# Editing a minibinder against the MGS-like domain of carbamoyl phosphate synthase

The target was the MGS-like domain of the carbamoyl phosphate synthase large chain from Neisseria meningitidis serogroup B.

Target sequence: ERLNPTGKIFLSVREEDKERVIKTAKNFQVLGYGICATRGTAQYLTEHGLIVQTINKVPEGRPHIGDALKNGEIALVVNTVSSDPQSVSDSHIIRQSALQQRVPQYTTTAGGEAMSEGAKSRDHLGVYSVQELHGRLKNRN

Starting binder sequence: QITVEDLKNDVLELIDNGASPEDIEEGIILIEVYLAYLVPNGEDEVGETDDEILDLFDEVDEFIEEVKAQQ

Structure prediction before any mutation:
Amino acid sequence: ERLNPTGKIFLSVREEDKERVIKTAKNFQVLGYGICATRGTAQYLTEHGLIVQTINKVPEGRPHIGDALKNGEIALVVNTVSSDPQSVSDSHIIRQSALQQRVPQYTTTAGGEAMSEGAKSRDHLGVYSVQELHGRLKNRN
Amino acid sequence: QITVEDLKNDVLELIDNGASPEDIEEGIILIEVYLAYLVPNGEDEVGETDDEILDLFDEVDEFIEEVKAQQ
């Protein structure tokens, strides 16, 4: 998996994940990526000292994350979902849009954090990485 | 070829063997890495259509919530 080197990292996470997503945002920002986020996530990150562009969810009106994905502006998505129907509906729109544009997406902060750590160490998370990690996991017991 | 079902079974085996929360999380991360791989490569290399990939995201969401509920 290779990130678009000029794209932004889009973050939209549920309340319980906002603290943990700070590390992901910092890791990518250190690497020179712009960070954009939906309002609640962007507010939380800004309050913790990060420079973050706020971007609308699709139902909130244009310009929104769907536009940014279609325009090739987004390199990676980290989106975690609350159980409420609106959060589920919003996440499905984001997933469909990201898939159409072949943008990688992670649905847990653990996954997003692992990707950000891999990018900092210049590890590749492609086919070899999946097979290699799977083998290492089995060998640990 | 590794499948989502294989990776889910690996996580279940870790749980059954009493693995640490950190090891279980690594197993979940591997599932997420695989899903991210399917986005650019699914139809060409794995044979999954876009609709099947979307269904796998839902399946993995449900599995991860089940795992969290057990922890």

Every structure and every effect on binding described here came from computation, not from experiment.

## 1. E26V+G27A+D61G

The mutant E26V+G27A+D61G was predicted to bind worse than the starting design, which remained the baseline, the best design so far. In binder helix 2, Glu26 had formed a salt bridge with target Arg140, and in helix 3, Asp61 had formed one with target Arg95. Neither replacement kept a steady contact, while binder Ala27 only grazed target Leu137, as glycine had. Removing the acidic partners of these arginines was the likely cost, although the edits were not tested separately.

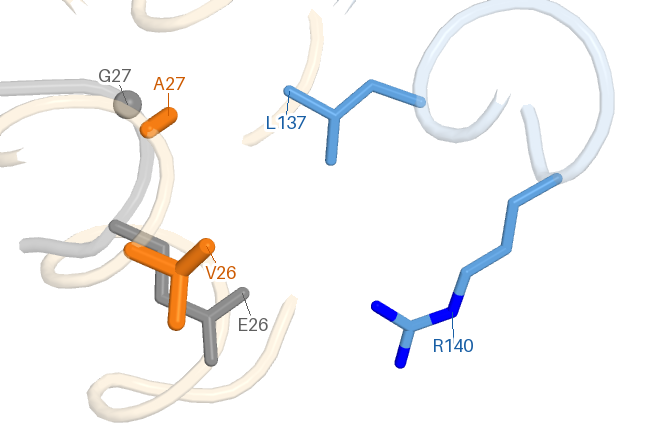
E26V+G27A near target Leu137 and Arg140, with old side chains in gray, new ones in orange and target residues in blue. Only one of the repeated predictions is pictured each time, with dashes for its possible hydrogen bonds; the text counts only contacts that most of the models share.

## 2. E25D

Though conservative, E25D gave a mutant predicted to bind worse, and it was dropped. Glu25, in binder helix 2, had paired with target Arg20 and rested against target Ala110. Aspartate only brushed the arginine. It carries the same charge on a side chain shorter by a methylene group, which suggested that reach mattered here.

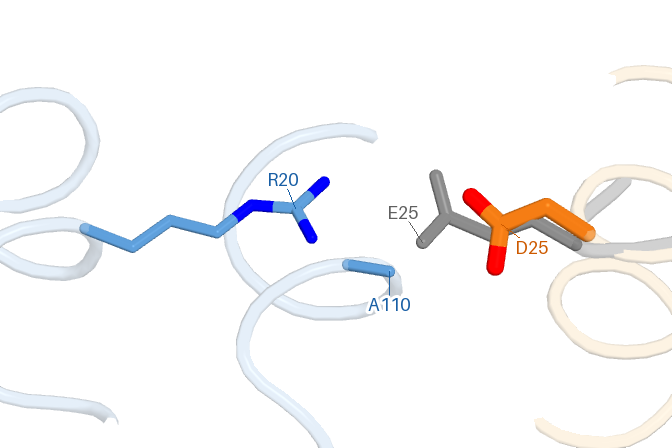
E25D beside target Arg20 and Ala110.

## 3. F57N

With F57N, the binder was predicted to bind far worse, so the baseline stood. The ring of Phe57, in binder helix 3, had lain against target Arg95, Gln105 and Thr107. The smaller, polar asparagine touched only Arg95. A new contact between binder Val33 and target Leu125 apparently could not make up for the broad surface of the ring.

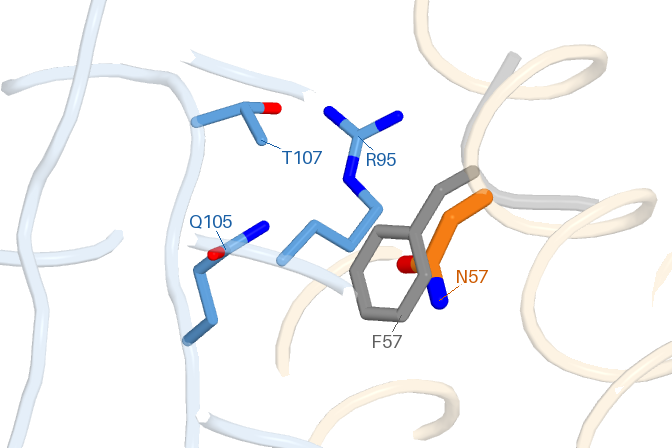
F57N with target Arg95, Gln105 and Thr107.

## 4. F57S

At the same position, F57S was predicted to bind worse than the baseline and was not kept. Serine hydrogen-bonded to target Arg95 but lost the ring's packing against that residue, Gln105 and Thr107. The hydrogen bond may explain why serine cost less than asparagine. Both mutants nevertheless pointed to a site poorly served by small polar side chains.

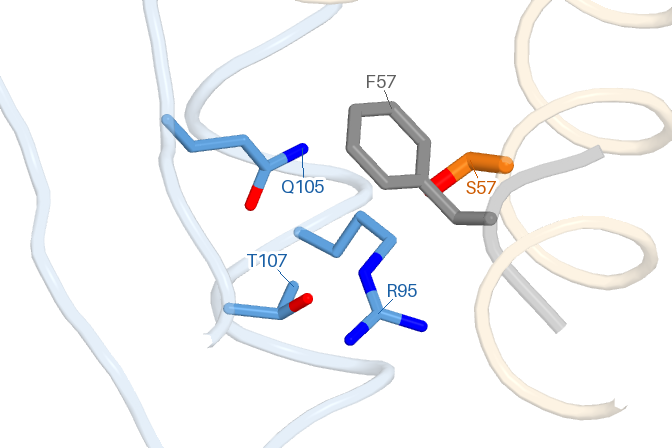
F57S with target Arg95, Gln105 and Thr107.

## 5. I64M

The edit I64M left predicted binding essentially unchanged, and the baseline kept isoleucine. Either side chain, projecting from binder helix 3, leaned on target Thr108, so a flexible hydrophobic residue seemed able to replace a branched one. Binder Glu32 also gained contact with target Gly111, and binder Lys68 formed a salt bridge with target Glu16, without evident benefit.

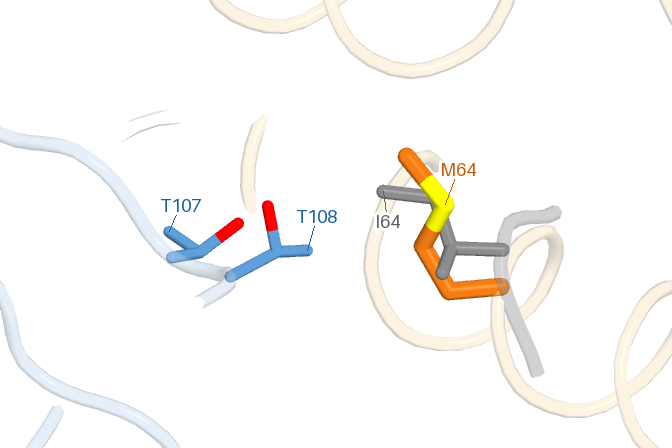
I64M next to target Thr107 and Thr108.

## 6. E32S+Y34F+Y37F

Combining E32S+Y34F+Y37F in helix 2 produced a mutant predicted to bind far worse, and it was discarded. Binder Glu32 had nestled against target Tyr106, Thr107 and Thr108, hydrogen-bonding to the backbone and side chains of both threonines. Binder Tyr34 had touched target Val130, while binder Tyr37 had only skimmed the target.

The mutant could not be placed reliably, so its contacts were unknown. Serine may have been too short to reach the threonines, but the loss of the tyrosine hydroxyls could also have contributed.

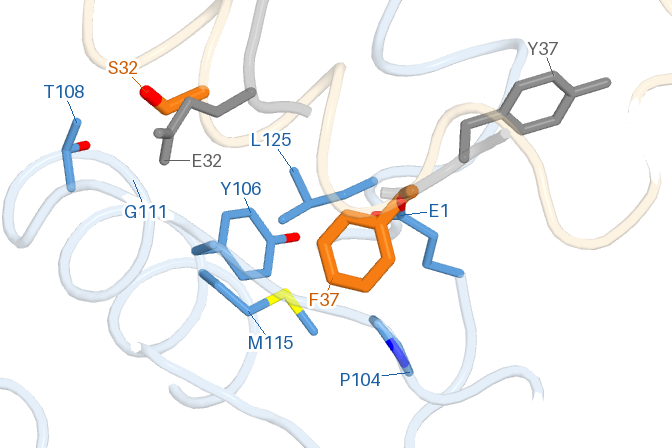
E32S+Y37F overlaid on the baseline pose, with target residues including Tyr106, Thr108 and Gly111.

## 7. L30I+V39S+L54W

The mutant L30I+V39S+L54W was predicted to bind worse and was set aside. In binder helix 2, Leu30 had contacted target Val130, Leu133 and His134, of which isoleucine kept only Leu133. Binder Val39 had engaged target Leu99 and Arg102, whereas serine lay against target Met115. In binder helix 3, Leu54 had covered target Arg95, Gln96 and Leu99, but tryptophan met Arg102, Val103 and Pro104.

The whole binder had shifted, also separating its Glu25 from target Arg20. The changed side-chain shapes probably suited the original fit poorly, though no single edit could be blamed.

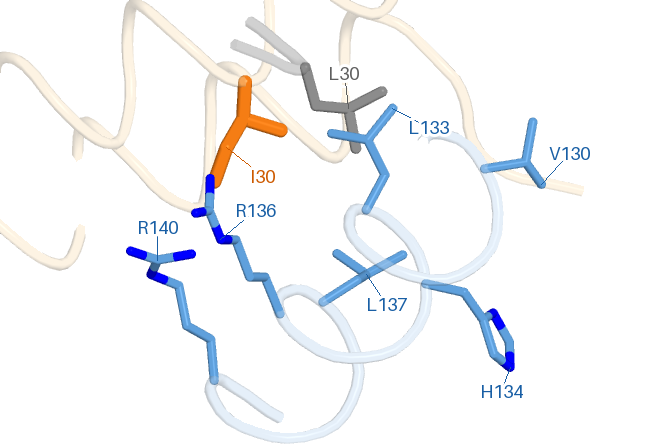
L30I among target residues including Val130, Leu133 and His134.

## 8. L7Y

Predicted binding was about the same with L7Y, which was not carried forward. Leu7, in binder helix 1, had touched target His134. Tyrosine kept that contact, reached target Leu137 and hydrogen-bonded to the backbone of target Leu133. Meanwhile, binder Asp10 left target His134 and Lys138 for Leu137 and Arg140, and binder Asp23 lost its salt bridge to that arginine. Gains and losses appeared to cancel.

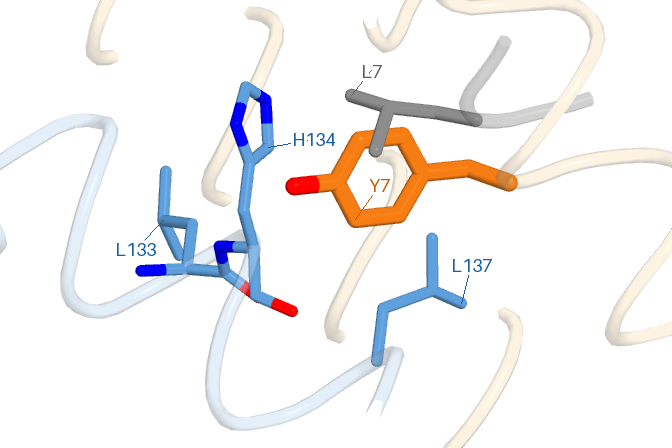
L7Y alongside target Leu133, His134 and Leu137.

## 9. P40V

The P40V mutant was predicted to bind far better and became the baseline. Pro40, in binder helix 2, had made only glancing contact with target Arg102. Valine settled against target Pro104, whose nonpolar ring suits a small hydrophobic partner. Elsewhere, binder Val33 gained contact with target Tyr128, and binder Asp10 lost its salt bridge to target Lys138.

The new packing plausibly helped. Replacing proline also restores a backbone NH group, which may have steadied this part of the helix.

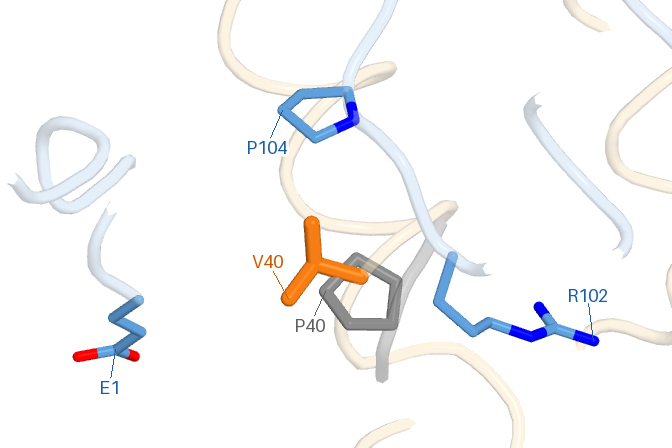
P40V with target Glu1, Arg102 and Pro104.

## 10. E32V+D61E+K68D

Against the new baseline, E32V+D61E+K68D was predicted to bind about equally well, and it was not adopted. The binder moved, placing its Val32 against target Tyr106, Ala114 and Met115. Binder Glu61, replacing the aspartate that had paired with target Arg95, took over hydrogen bonding at target Thr107 and Thr108. Binder Lys68 had sat near the like charge of target Arg14, whereas Asp68 paired with target Arg20, which binder Glu25 released.

A glutamate from a different helix thus occupied the threonine site, which may explain why losing Glu32 was tolerated here.

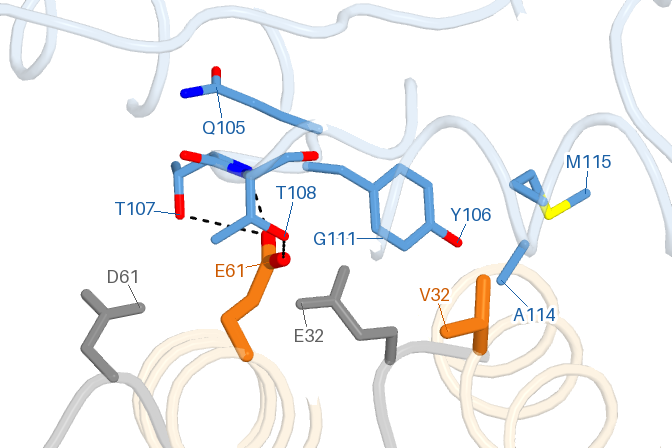
E32V+D61E with target residues including Tyr106, Thr107, Thr108 and Met115.

## 11. I2Q+L30Q+I53E

After I2Q+L30Q+I53E, the binder was predicted to bind far worse, and the baseline was retained. Ile2, in a binder loop, had contacted target Val130 and His134. Binder Leu30 had fitted against target Leu133, His134 and Leu137, and Ile53, in binder helix 3, against target Leu99.

No dependable model of the mutant complex emerged. Each edit put a polar group where a hydrophobic one had met largely nonpolar surface, a likely penalty because burying such groups strips them of water. Their individual shares remained unknown.

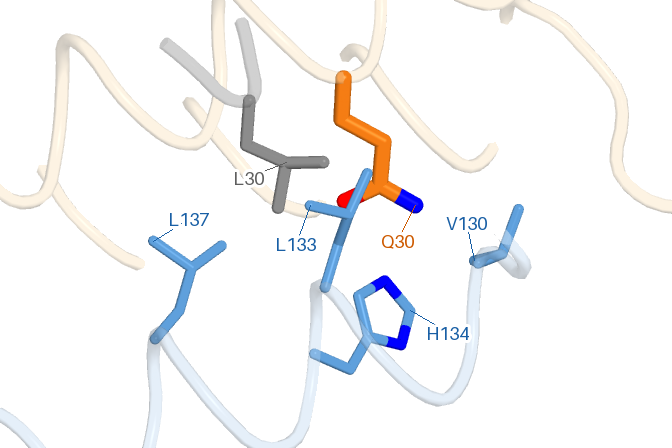
L30Q with target Val130, Leu133, His134 and Leu137.

## 12. E32F+Y34W+Y37F

The aromatic edits E32F+Y34W+Y37F gave a mutant predicted to bind far worse, and none was kept. In the baseline, binder Glu32 hydrogen-bonded to target Thr107, while binder Tyr37 rested on target Val130 and binder Tyr34 hardly reached it. The mutant's position was too uncertain to assign contacts. A phenylalanine side chain cannot reproduce glutamate's hydrogen bonds, which offered one explanation, but as in mutant 6, both tyrosines had changed too.

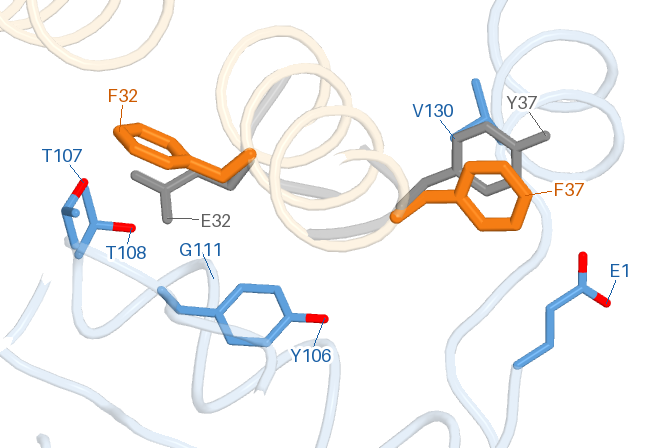
E32F+Y37F overlaid on the baseline pose, with target residues including Tyr106, Thr107, Thr108 and Val130.

## 13. E32D

On its own, E32D made no appreciable difference to predicted binding, so the baseline kept glutamate. Binder Asp32 hydrogen-bonded to the backbone and side chains of target Thr107 and Thr108, where glutamate had bonded only to Thr107, and it also touched target Gly111. Binder Val33 and Leu54 lost contact with target Tyr128 and Gln96, respectively. The shortening that had been costly at binder position 25 was tolerated here, presumably because the partners stayed within reach.

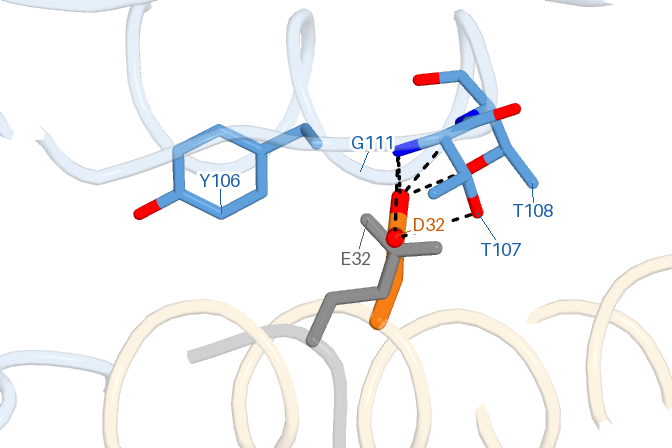
E32D beside target Tyr106, Thr107, Thr108 and Gly111.

## 14. D50W

The D50W mutant was predicted to bind far worse and was rejected. Asp50, in binder helix 3, had touched target Leu99 and formed a salt bridge with target Arg102. Tryptophan contacted target Leu99 and Gln100 but offered no negative charge, and the backbone of binder Val39 also lost its hydrogen bond to Arg102. Added bulk seemed a poor exchange for the polar contacts around this arginine.

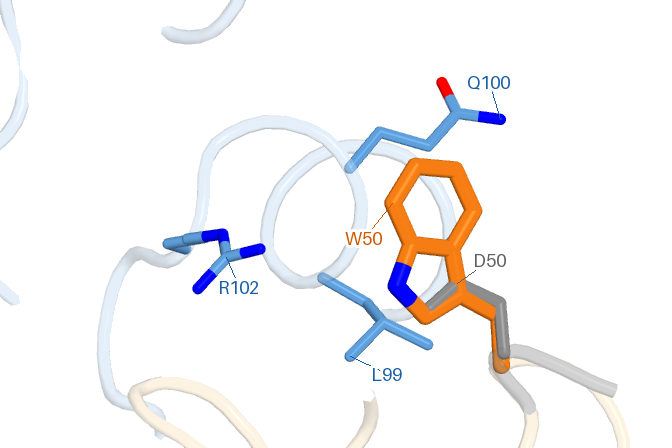
D50W near target Leu99, Gln100 and Arg102.

## 15. L14F+D23I+E32N

With L14F+D23I+E32N, the binder was predicted to bind better, and these edits joined P40V in the baseline. In binder helix 1, Leu14 had lacked a steady contact, whereas phenylalanine reached target Leu137 and Asn141. In helix 2, D23I traded a salt bridge with target Arg140 for packing against Asn141. Binder Asn32 hydrogen-bonded to target Thr107, as glutamate had, and also to Thr108, suggesting that this site did not require a charge.

Binder Asp10 also regained its salt bridge with target Lys138. The added packing may have driven the improvement, but no mutant isolated any of these edits.

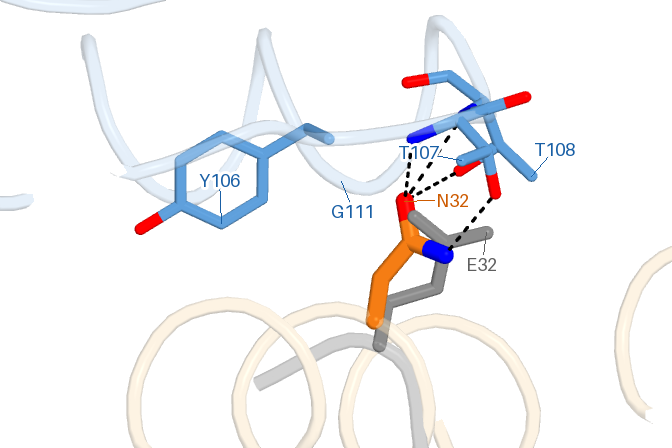
E32N beside target Tyr106, Thr107, Thr108 and Gly111.

## 16. D10Y

Adding D10Y gave a mutant predicted to bind far worse, leaving the baseline as it was. Asp10, in binder helix 1, had hydrogen-bonded to target His134 and paired with target Lys138. Tyrosine found no lasting partner. Binder Ile2, Leu7 and Glu13 also lost their respective contacts with target Gln131, His134 and Lys138, suggesting that the small acidic residue had helped hold this whole stretch against the target.

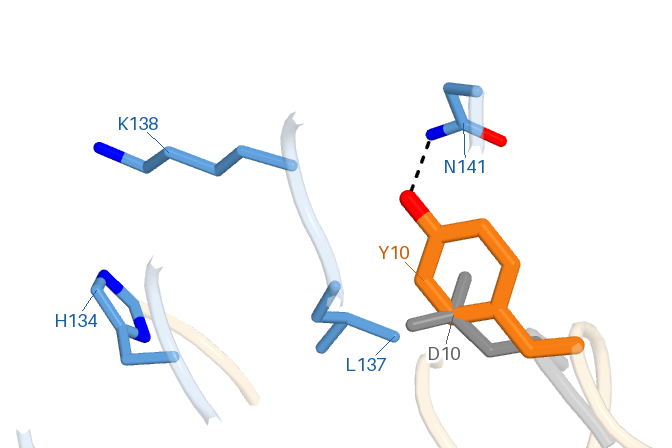
D10Y with target His134, Leu137, Lys138 and Asn141.

## The final design

The best design carried L14F+D23I+E32N+P40V. It was predicted to bind far better than the starting design, and its interface was modelled with confidence.

Final binder sequence: QITVEDLKNDVLEFIDNGASPEIIEEGIILINVYLAYLVVNGEDEVGETDDEILDLFDEVDEFIEEVKAQQ

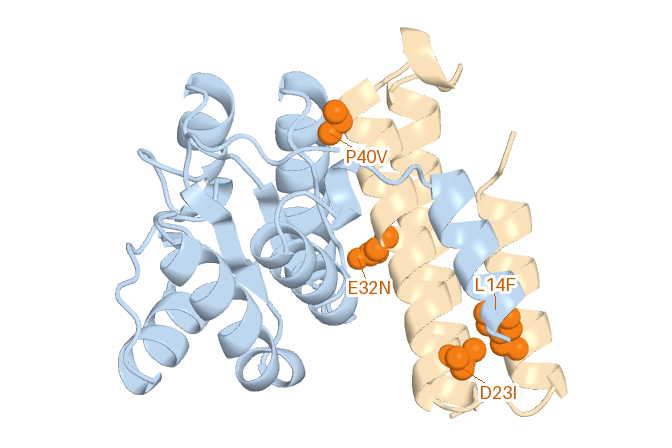
The whole final complex, with the target in pale blue, the binder in pale orange and side chains that differ from the start as orange spheres.

## What this target wants from a binder

The predictions favored a hydrogen-bonding side chain facing target Thr107 and Thr108. Glutamate, aspartate and asparagine each filled that role from binder position 32. They also favored hydrophobic packing, most clearly from binder Val40 on target Pro104 and binder Phe57 across target Arg95, Gln105 and Thr107. Support for nonpolar residues at binder positions 2, 14, 23, 30 and 53 was less direct, coming only from combined edits.

Acidic residues were favored opposite the target's positive charges: binder Asp10 at Lys138, Glu25 at Arg20 and Asp50 at Arg102, and less certainly Glu26 at Arg140 and Asp61 at Arg95. Binder positions 7 and 64 tolerated tyrosine and methionine, respectively, without predicted gain.

The predictions argued against proline at binder position 40, small polar residues at 57, a shorter acid at 25 and large aromatics at 10 or 50. They also disfavored making several hydrophobic contact residues polar at once, or removing the hydrogen-bonding reach of position 32 while altering binder Tyr34 and Tyr37.